# Editing an antibody against a four-helix bundle

The target is a four-helix bundle protein from Saprospirales. The antibody Fv covers a helical surface that mixes charged and nonpolar side chains, together with a loop near the N-terminus.

Target: MHLGIMEIFDPEKPYDLDKRIRAFVLEIFEFVEGLPNNSAGRNVRNQLVRCASSVGSNYRAARRGRSNKEYIAKLGICEEEGDESCYWLELCIDAKWNVEKKAEPLLKEANEITAIIVYLIKKAKGRL

Starting antibody: VH: EVQLVESGAEVKKPGASVKVSCKASGYDFDAGTTHWVRQAPGQRLEWMGWIFQYKGNKKYSQKFQDRVTITRDTSASTAYMELSSLRSEDTAIYYCARELVFIRKKSPGGRIYILDYWGQGTLVTVSS VL: QSALTQPASVSGSPGQSITISCTGTSSDIGDDDAVSWFQQHPGKAPKLMLYDDSKRPSGVSSRFSGSKSGNTASLTISGLQAEDEADYYCSSSKSASYWVFGGGTKLTVL

Computed backbone of the complex, before any changes:
């Protein structure tokens, strides 16, 4: 356990959010292995892996951006892909694939990551 | 500093409703999650539900789902819990609490949720 | 709903150590579940003392320590002081989708 005693998540620390997003992506990788092996299940698996991974890669790109405009643009992609992740997770629940015990916490996490990204965009635009 | 300030004590008759408010300060309320927990005299803490303020989505405990409504007003940084069809057994102190997310470095998907700050509590007395 | 099991009361003398247990099912306290501990003085809101089984928030004395083994979590208070007299609750949550509290333990300092 390498997190120090007393450390609390701070959404303004880029490395903390990167770690949180990475954990989410890896958990999505595990989750999709439980989806049905049919056309809908395979499609959801492919799309959910793609959009969750894209949140991670574009957040990393945002941190390495050369300008505030590039930072905001990359975060915009994170927001879109975060919202799309929510959509696919909602479909997993609505499809009644008996995965809601795992899907509901992931949906909550995807929503929270997306809200943090929106907050960062607002801050970067000076709207906070 | 983080603060949660709840509305004042209430006395209600059986069959009425009560709505308790929880005003937050010192953190990004919009990206947060607020929990409601009650404690009847001499009894354990009972989790009632949570609301994710950004999108307004919520989860209720099975015990209360037919009678509880949790809402928020993001412009006022305030969460609300309304309990209807009150009974004498609903006499309790009602707390709001802030959820915080903690990420373990050793476990991908190792998100931990804690209730780090609590309101002062609102006593609701149900008597005839 | 299920509840975590705690002893109803424990007692100790100033300067001693005591341990409060918190036991659940594997679904409530499994390998991936994190246990929190709360201290509650009369008339006050609960205060978070430990999280993630053993971690202390800022401002909490190192006299408070925690562990988890199997489906049982433990809170240990060393060097007991009069102000430690309070009710103590454990809780478990995997992702905040479902929260379970223990029945509480009254600690008396003799």
């Amino acid at each position: 356990m390498h997190l120090g005693i007393m450390e609390i998540f701070d959404p303004e620390k880029p490395y903390d959010l990167d770690k949180r997003i990475r954990a989410f992506v890896l958990e999505i990788f595990e989750f999709v292995e439980g989806l049905p092996n049919n056309s809908a299940g395979r499609n959801v698996r492919n799309q959910l892996v793609r959009c969750a991974s894209s949140v991670g890669s574009n957040y990393r790109a945002a941190r390495r951006g050369r300008s505030n405009k590039e930072y905001i643009a990359k975060l915009g992609i994170c927001e879109e892909e975060g919202d799309e992740s929510c959509y696919w997770l909602e479909l997993c629940i609505d499809a009644k694939w008996n995965v809601e015990k795992k899907a509901e916490p992931l949906l909550k996490e995807a929503n929270e990551i997306t809200a943090i990204i929106v907050y960062l965009i607002k801050k970067a635009k000076g709207r906070l | 500093e983080v603060q949660l300030v709840e509305s004042g004590a209430e006395v209600k008759k059986p069959g009425a409703s009560v709505k308790v408010s929880c005003k937050a300060s010192g953190y990004d309320f919009d990206a947060g999650t607020t929990h409601w927990v009650r404690q009847a005299p001499g009894q354990r803490l009972e989790w009632m539900g949570w609301i994710f303020q950004y999108k307004g989505n919520k989860k209720y405990s099975q015990k209360f789902q037919d009678r509880v409504t949790i809402t928020r007003d993001t412009s006022a940084s305030t969460a609300y819990m309304e309990l209807s069809s009150l009974r004498s057994e609903d006499t309790a102190i009602y707390y709001c609490a802030r959820e915080l997310v903690f990420i373990r470095k050793k476990s991908p998907g190792g998100r931990i949720y804690i209730l780090d700050y609590w309101g002062q509590g609102t006593l609701v007395t149900v008597s005839s | 709903q299920s509840a975590l099991t705690q002893p109803a009361s424990v007692s100790g003398s100033p300067g001693q150590s005591i341990t409060i247990s918190c036991t659940g099912t594997s679904s409530d306290i499994g390998d991936d579940d994190a246990v929190s501990w709360f201290q509650q003085h009369p008339g006050k809101a609960p205060k978070l003392m430990l999280y993630d089984d053993s971690k202390r928030p800022s401002g909490v004395s190192s006299r408070f320590s925690g562990s988890k083994s199997g489906n049982t979590a433990s809170l240990t208070i060393s060097g007991l002081q009069a102000e430690d007299e309070a009710d103590y609750y454990c809780s478990s949550s995997k992702s905040a989708s479902y929260w379970v509290f223990g029945g509480g333990t009254k600690l008396t300092v003799l």

The structures and binding effects here are model predictions, so experiments might disagree. Numbering runs sequentially along each chain. Antibody residues are labelled heavy-chain or light-chain, and all others belong to the target.

## 1. Light-chain P57A

Light-chain P57A leaves predicted binding as it is. This CDR-L2 proline only grazes target M6, and alanine makes no lasting contact, so little seems to be at stake. The starting design remains the current lead.

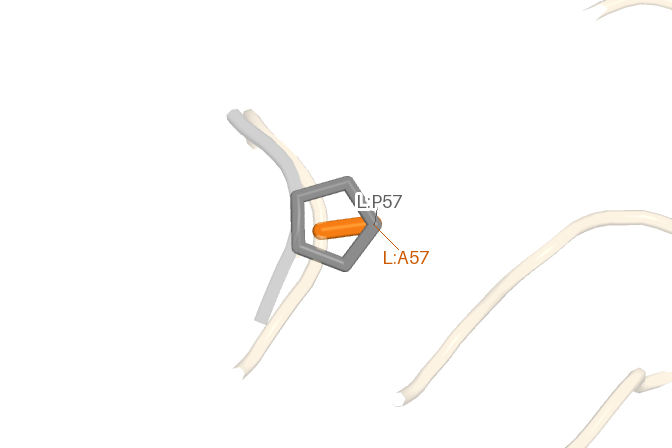
Light-chain P57A, with the old binder overlaid on the new pose and no target residue near enough to draw; close-ups show old side chains gray, new ones orange and target residues blue. In every panel, a dashed line is a polar contact in that particular model; only those that persist from model to model count as bonds in the text.

## 2. Light-chain R56M

Light-chain R56M is worth a look, because it removes a charge without moving predicted binding. The CDR-L2 arginine rests against target I5, which methionine merely brushes. That packing appears dispensable, and the current lead stays.

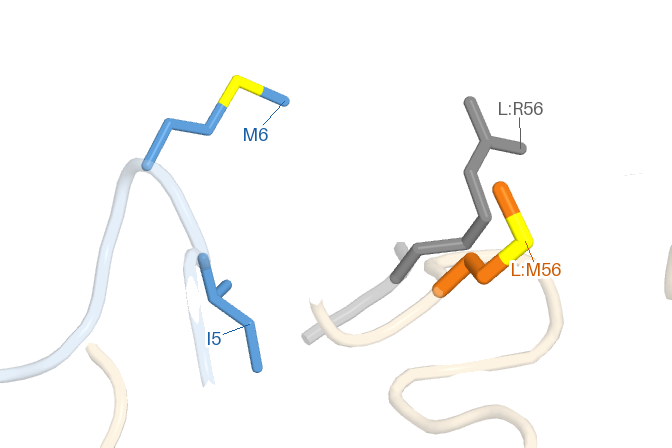
Light-chain R56M beside target I5 and M6.

## 3. Heavy-chain Y113R

With heavy-chain Y113R included, the antibody is predicted to outbind the current lead. The CDR-H3 tyrosine skims target K108, E109 and E112, whereas arginine packs against K108 and forms salt bridges with both glutamates. These bridges probably outweigh repulsion from the nearby positive charges of R20 and K108. The edit is kept.

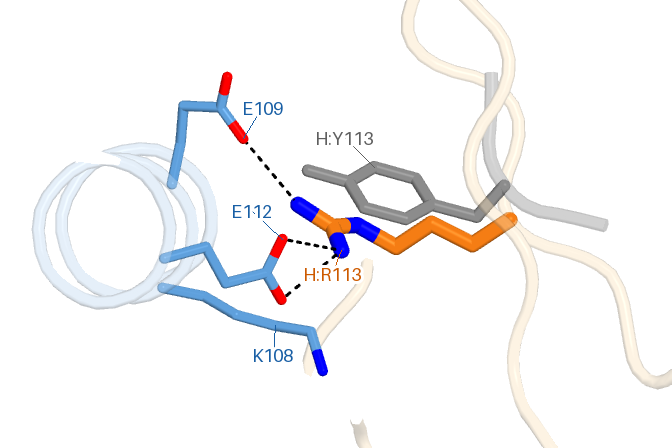
Heavy-chain Y113R beside target K108, E109 and E112.

## 4. Heavy-chain P108A and light-chain P57S

Heavy-chain P108A with light-chain P57S produces essentially unaltered binding in the model. The CDR-H3 proline's faint contact with target A23 and L26 disappears, and the light-chain position has no stable contact before or after. Neither edit is kept.

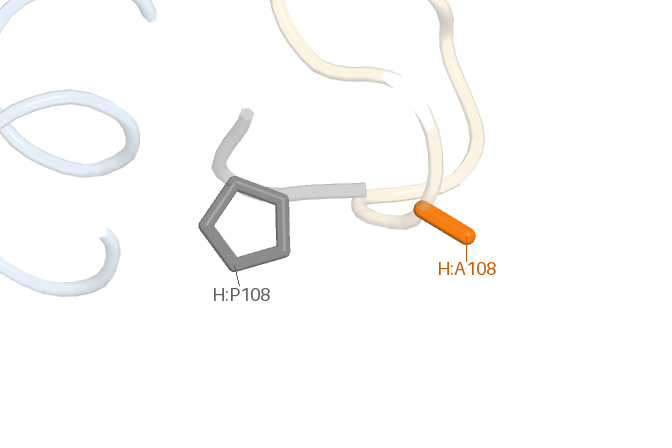
Heavy-chain P108A, with the old binder overlaid on the new pose and no target residue near enough to draw.

## 5. Heavy-chain Y54F/R113Y

What heavy-chain Y54F/R113Y does to predicted binding is weaken it. In CDR-H2, phenylalanine retains the packing against target A115 and V118 and adds T114. In CDR-H3, tyrosine gives up the bridges to E109 and E112. Elsewhere, heavy-chain K59 loses its bridge to E104. Step 3 makes the lost arginine the likelier cause, although heavy-chain Y54F is not tested alone. Both edits are dropped.

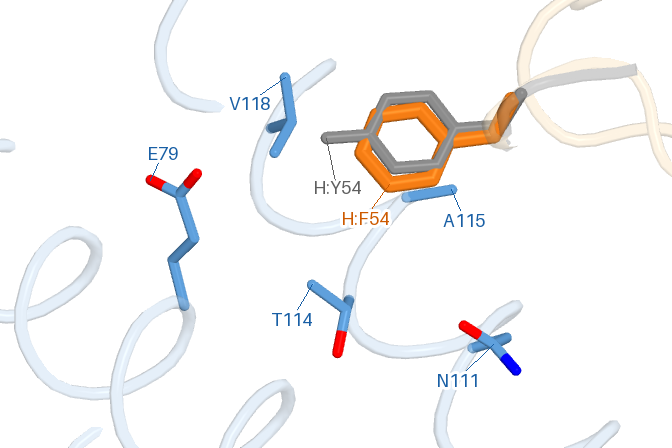
Heavy-chain Y54F beside target E79, N111, T114, A115 and V118.

## 6. Light-chain S95K

Light-chain S95K deserves a look, because the added charge hardly moves predicted binding. The CDR-L3 serine grazes target P105, and lysine only brushes P105 and K101, suggesting a peripheral position. The current lead stands.

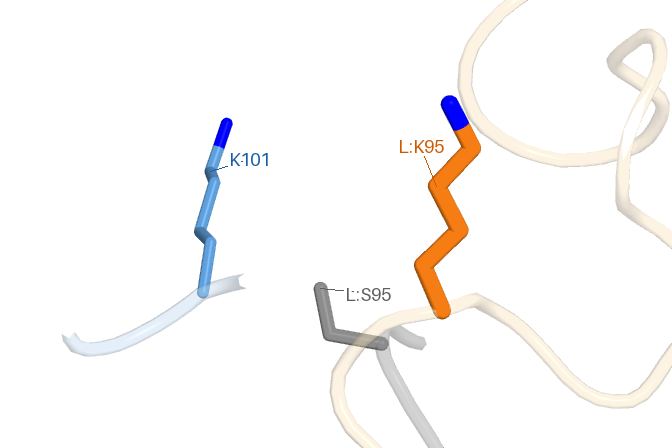
Light-chain S95K beside target K101.

## 7. Heavy-chain E99Y and light-chain S58F

With heavy-chain E99Y and light-chain S58F included, the antibody is predicted to bind far less well than the current lead. The CDR-H3 glutamate forms a salt bridge with target K108, despite lying near E112, while the CDR-L2 serine only skims I5. Losing the bridge is a plausible cause, but the variant cannot be placed reliably, so its contacts are unknown. Neither edit is kept.

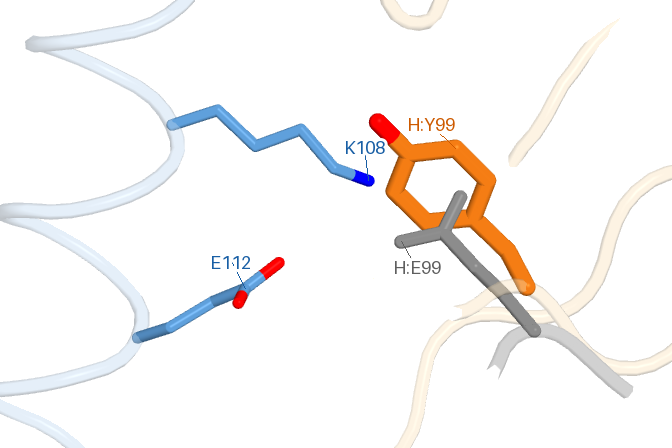
Heavy-chain E99Y, overlaid on the earlier pose, beside target K108 and E112.

## 8. Heavy-chain T33K/N57S and light-chain S95T

Heavy-chain T33K/N57S with light-chain S95T produces much weaker predicted binding. In the current lead, the CDR-H1 threonine hydrogen-bonds to target K108, while the other two residues lightly touch N111 and P105. A long, positive lysine might crowd or repel K108, but with three edits and no trustworthy pose, that remains a guess. All three are discarded.

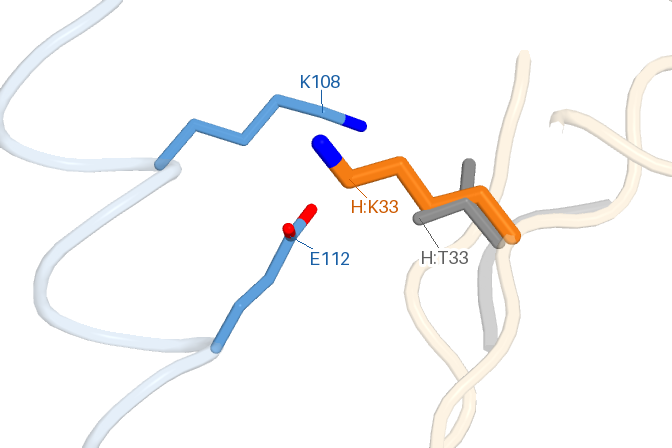
Heavy-chain T33K, overlaid on the earlier pose, beside target K108 and E112.

## 9. Heavy-chain T33N/F102V

Heavy-chain T33N/F102V strengthens predicted binding. Asparagine, whose amide can both donate and accept hydrogen bonds, keeps the bond to target K108 and adds one to E112. In CDR-H3, valine retains phenylalanine's contact with I8 but gives up M6 and E7. The pose shifts, and heavy-chain A31 settles against A115 and I116. The extra hydrogen bond may help, though neither edit can be credited separately. Both carry forward.

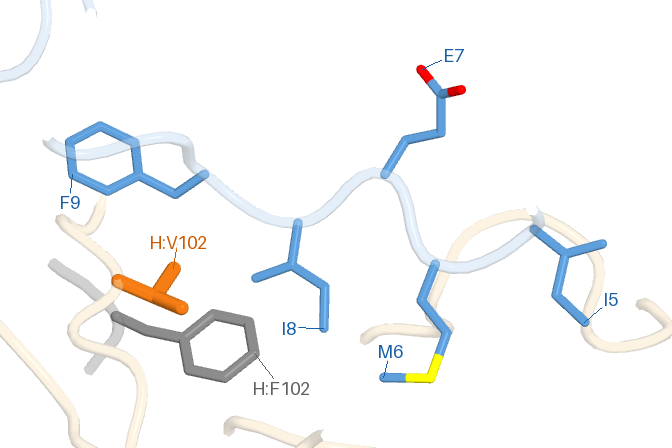
Heavy-chain F102V beside target I5, M6, E7, I8 and F9.

## 10. Heavy-chain P108V

Heavy-chain P108V is worth noting, because it leaves modelled binding about the same. Proline now has no persistent target contact, and valine scarcely reaches E30. As in step 4, the position seems to contribute little, and the current lead stays.

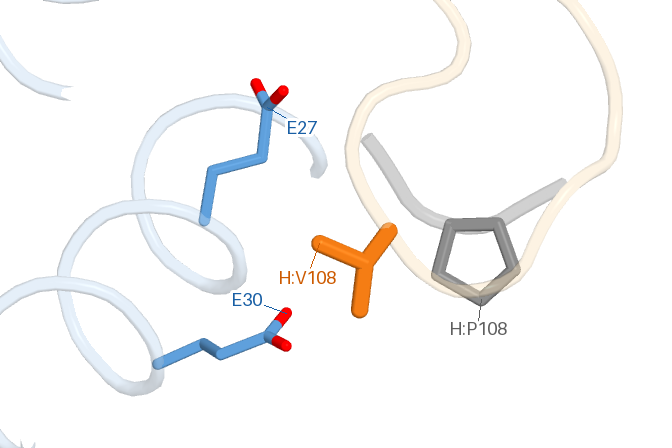
Heavy-chain P108V beside target E27 and E30, with the old binder overlaid on the new pose.

## 11. Heavy-chain R111I/D116E

With heavy-chain R111I/D116E included, binding is expected to fall far below that of the current lead. The CDR-H3 arginine bridges target E27 and E109, while the aspartate in the same loop makes no stable contact. Isoleucine cannot form salt bridges, which probably explains the loss, though the edits are not separated and the variant has no dependable pose. Both are dropped.

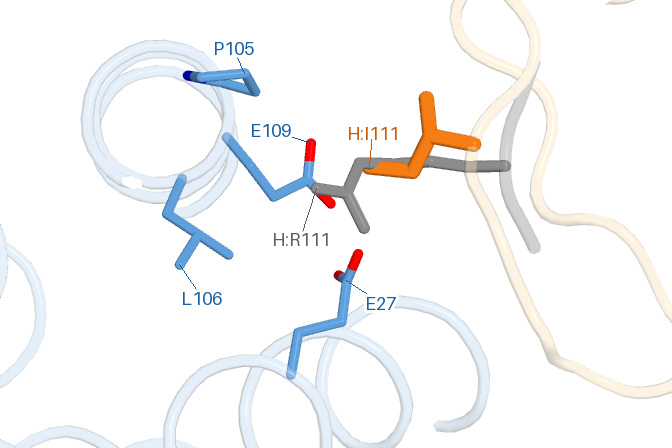
Heavy-chain R111I, overlaid on the earlier pose, beside target E27, P105, L106 and E109.

## 12. Heavy-chain D28P and light-chain I29L/K55E

Heavy-chain D28P with light-chain I29L/K55E produces tighter predicted binding. The CDR-H1 aspartate packs only against target Y119, whereas proline also meets I8 and F9, a hydrophobic patch that plausibly prefers a nonpolar ring to a charge. Neither light-chain position holds a target contact before or after, though indirect effects are possible.

The antibody also repositions. Heavy-chain L100 trades I8 for Y15 and heavy-chain I103 gains K19, while heavy-chain V102 leaves I8 and heavy-chain K59 loses its E104 bridge. All three edits are kept.

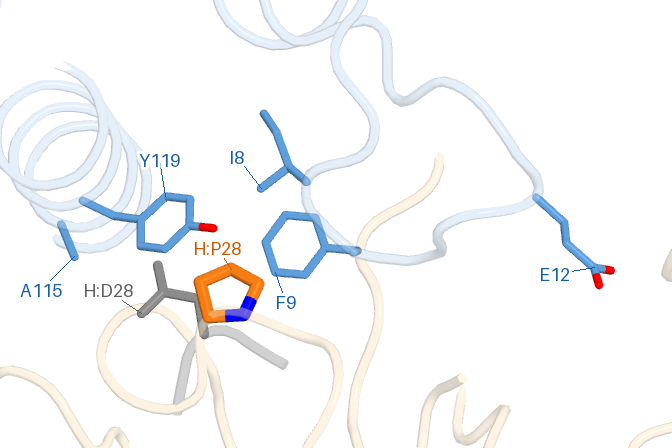
Heavy-chain D28P beside target I8, F9, E12, A115 and Y119.

## 13. Heavy-chain F52N and light-chain S58E

Heavy-chain F52N with light-chain S58E greatly weakens predicted binding. The CDR-H2 phenylalanine lies across target N111, E112 and A115, and the smaller asparagine only grazes the last two. The light-chain edit loses just a faint contact with K13. The pose shifts, and heavy-chain N33 loses its bond to K108. The missing aromatic packing seems the likelier cause, and neither edit is kept.

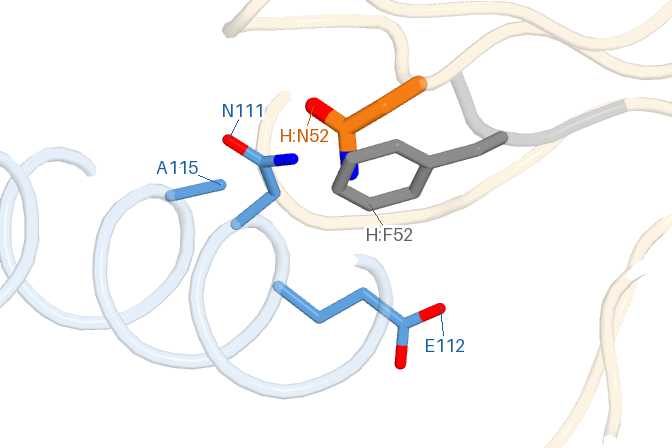
Heavy-chain F52N beside target N111, E112 and A115.

## 14. Heavy-chain P28D/R113Y

Heavy-chain P28D/R113Y is worth a look, because it severely impairs predicted binding. Aspartate keeps target Y119 but loses I8 and F9, while tyrosine keeps K108 but loses the bridges to E109 and E112. In the shifted pose, heavy-chain N33 loses its bond to K108 and heavy-chain W50 its packing there. This double reversal fits steps 3 and 12, without showing each edit's share. The current lead stands.

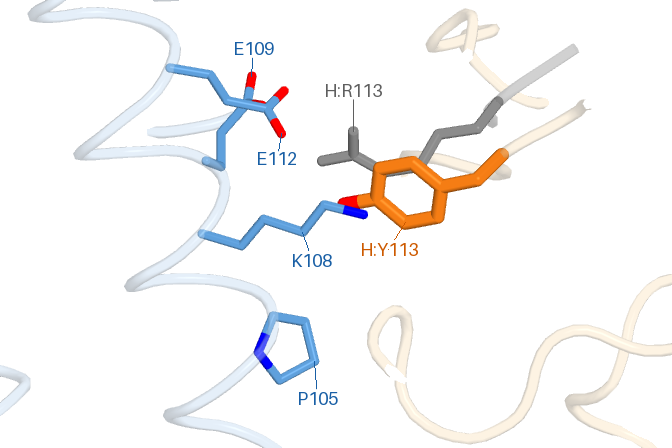
Heavy-chain R113Y beside target P105, K108, E109 and E112.

## What this target wants

The best design comes from step 12 and is predicted to bind far better than the start. It carries heavy-chain D28P/T33N/F102V/Y113R and light-chain I29L/K55E.

Final antibody: VH: EVQLVESGAEVKKPGASVKVSCKASGYPFDAGNTHWVRQAPGQRLEWMGWIFQYKGNKKYSQKFQDRVTITRDTSASTAYMELSSLRSEDTAIYYCARELVVIRKKSPGGRIRILDYWGQGTLVTVSS VL: QSALTQPASVSGSPGQSITISCTGTSSDLGDDDAVSWFQQHPGKAPKLMLYDDSERPSGVSSRFSGSKSGNTASLTISGLQAEDEADYYCSSSKSASYWVFGGGTKLTVL

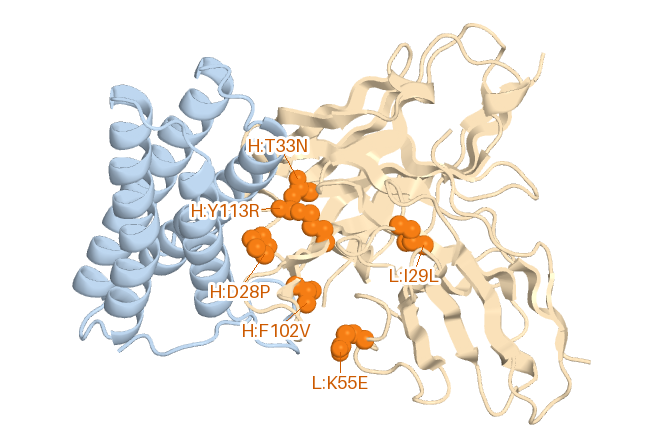
The final complex, with the target pale blue, the antibody pale orange and side chains that differ from the start as orange spheres.

The predictions favor a heavy chain that complements the target's charges. Heavy-chain R111 and R113 between them bridge E27, E109 and E112, heavy-chain E99 pairs with K108, and the neutral amide of heavy-chain N33 bonds to both K108 and E112. Of the retained edits, only heavy-chain Y113R is shown to help on its own.

Around this polar core, they favor aromatic rings at heavy-chain positions 52 and 54, against the helix from N111 to V118, and a nonpolar proline at heavy-chain 28, against I8, F9 and Y119.

They argue against removing either arginine or the glutamate, shrinking heavy-chain F52, or placing lysine at heavy-chain 33, although these warnings come from combined edits. The substitutions tried at heavy-chain 108 and light-chain 56, 57 and 95 offer no predicted gain.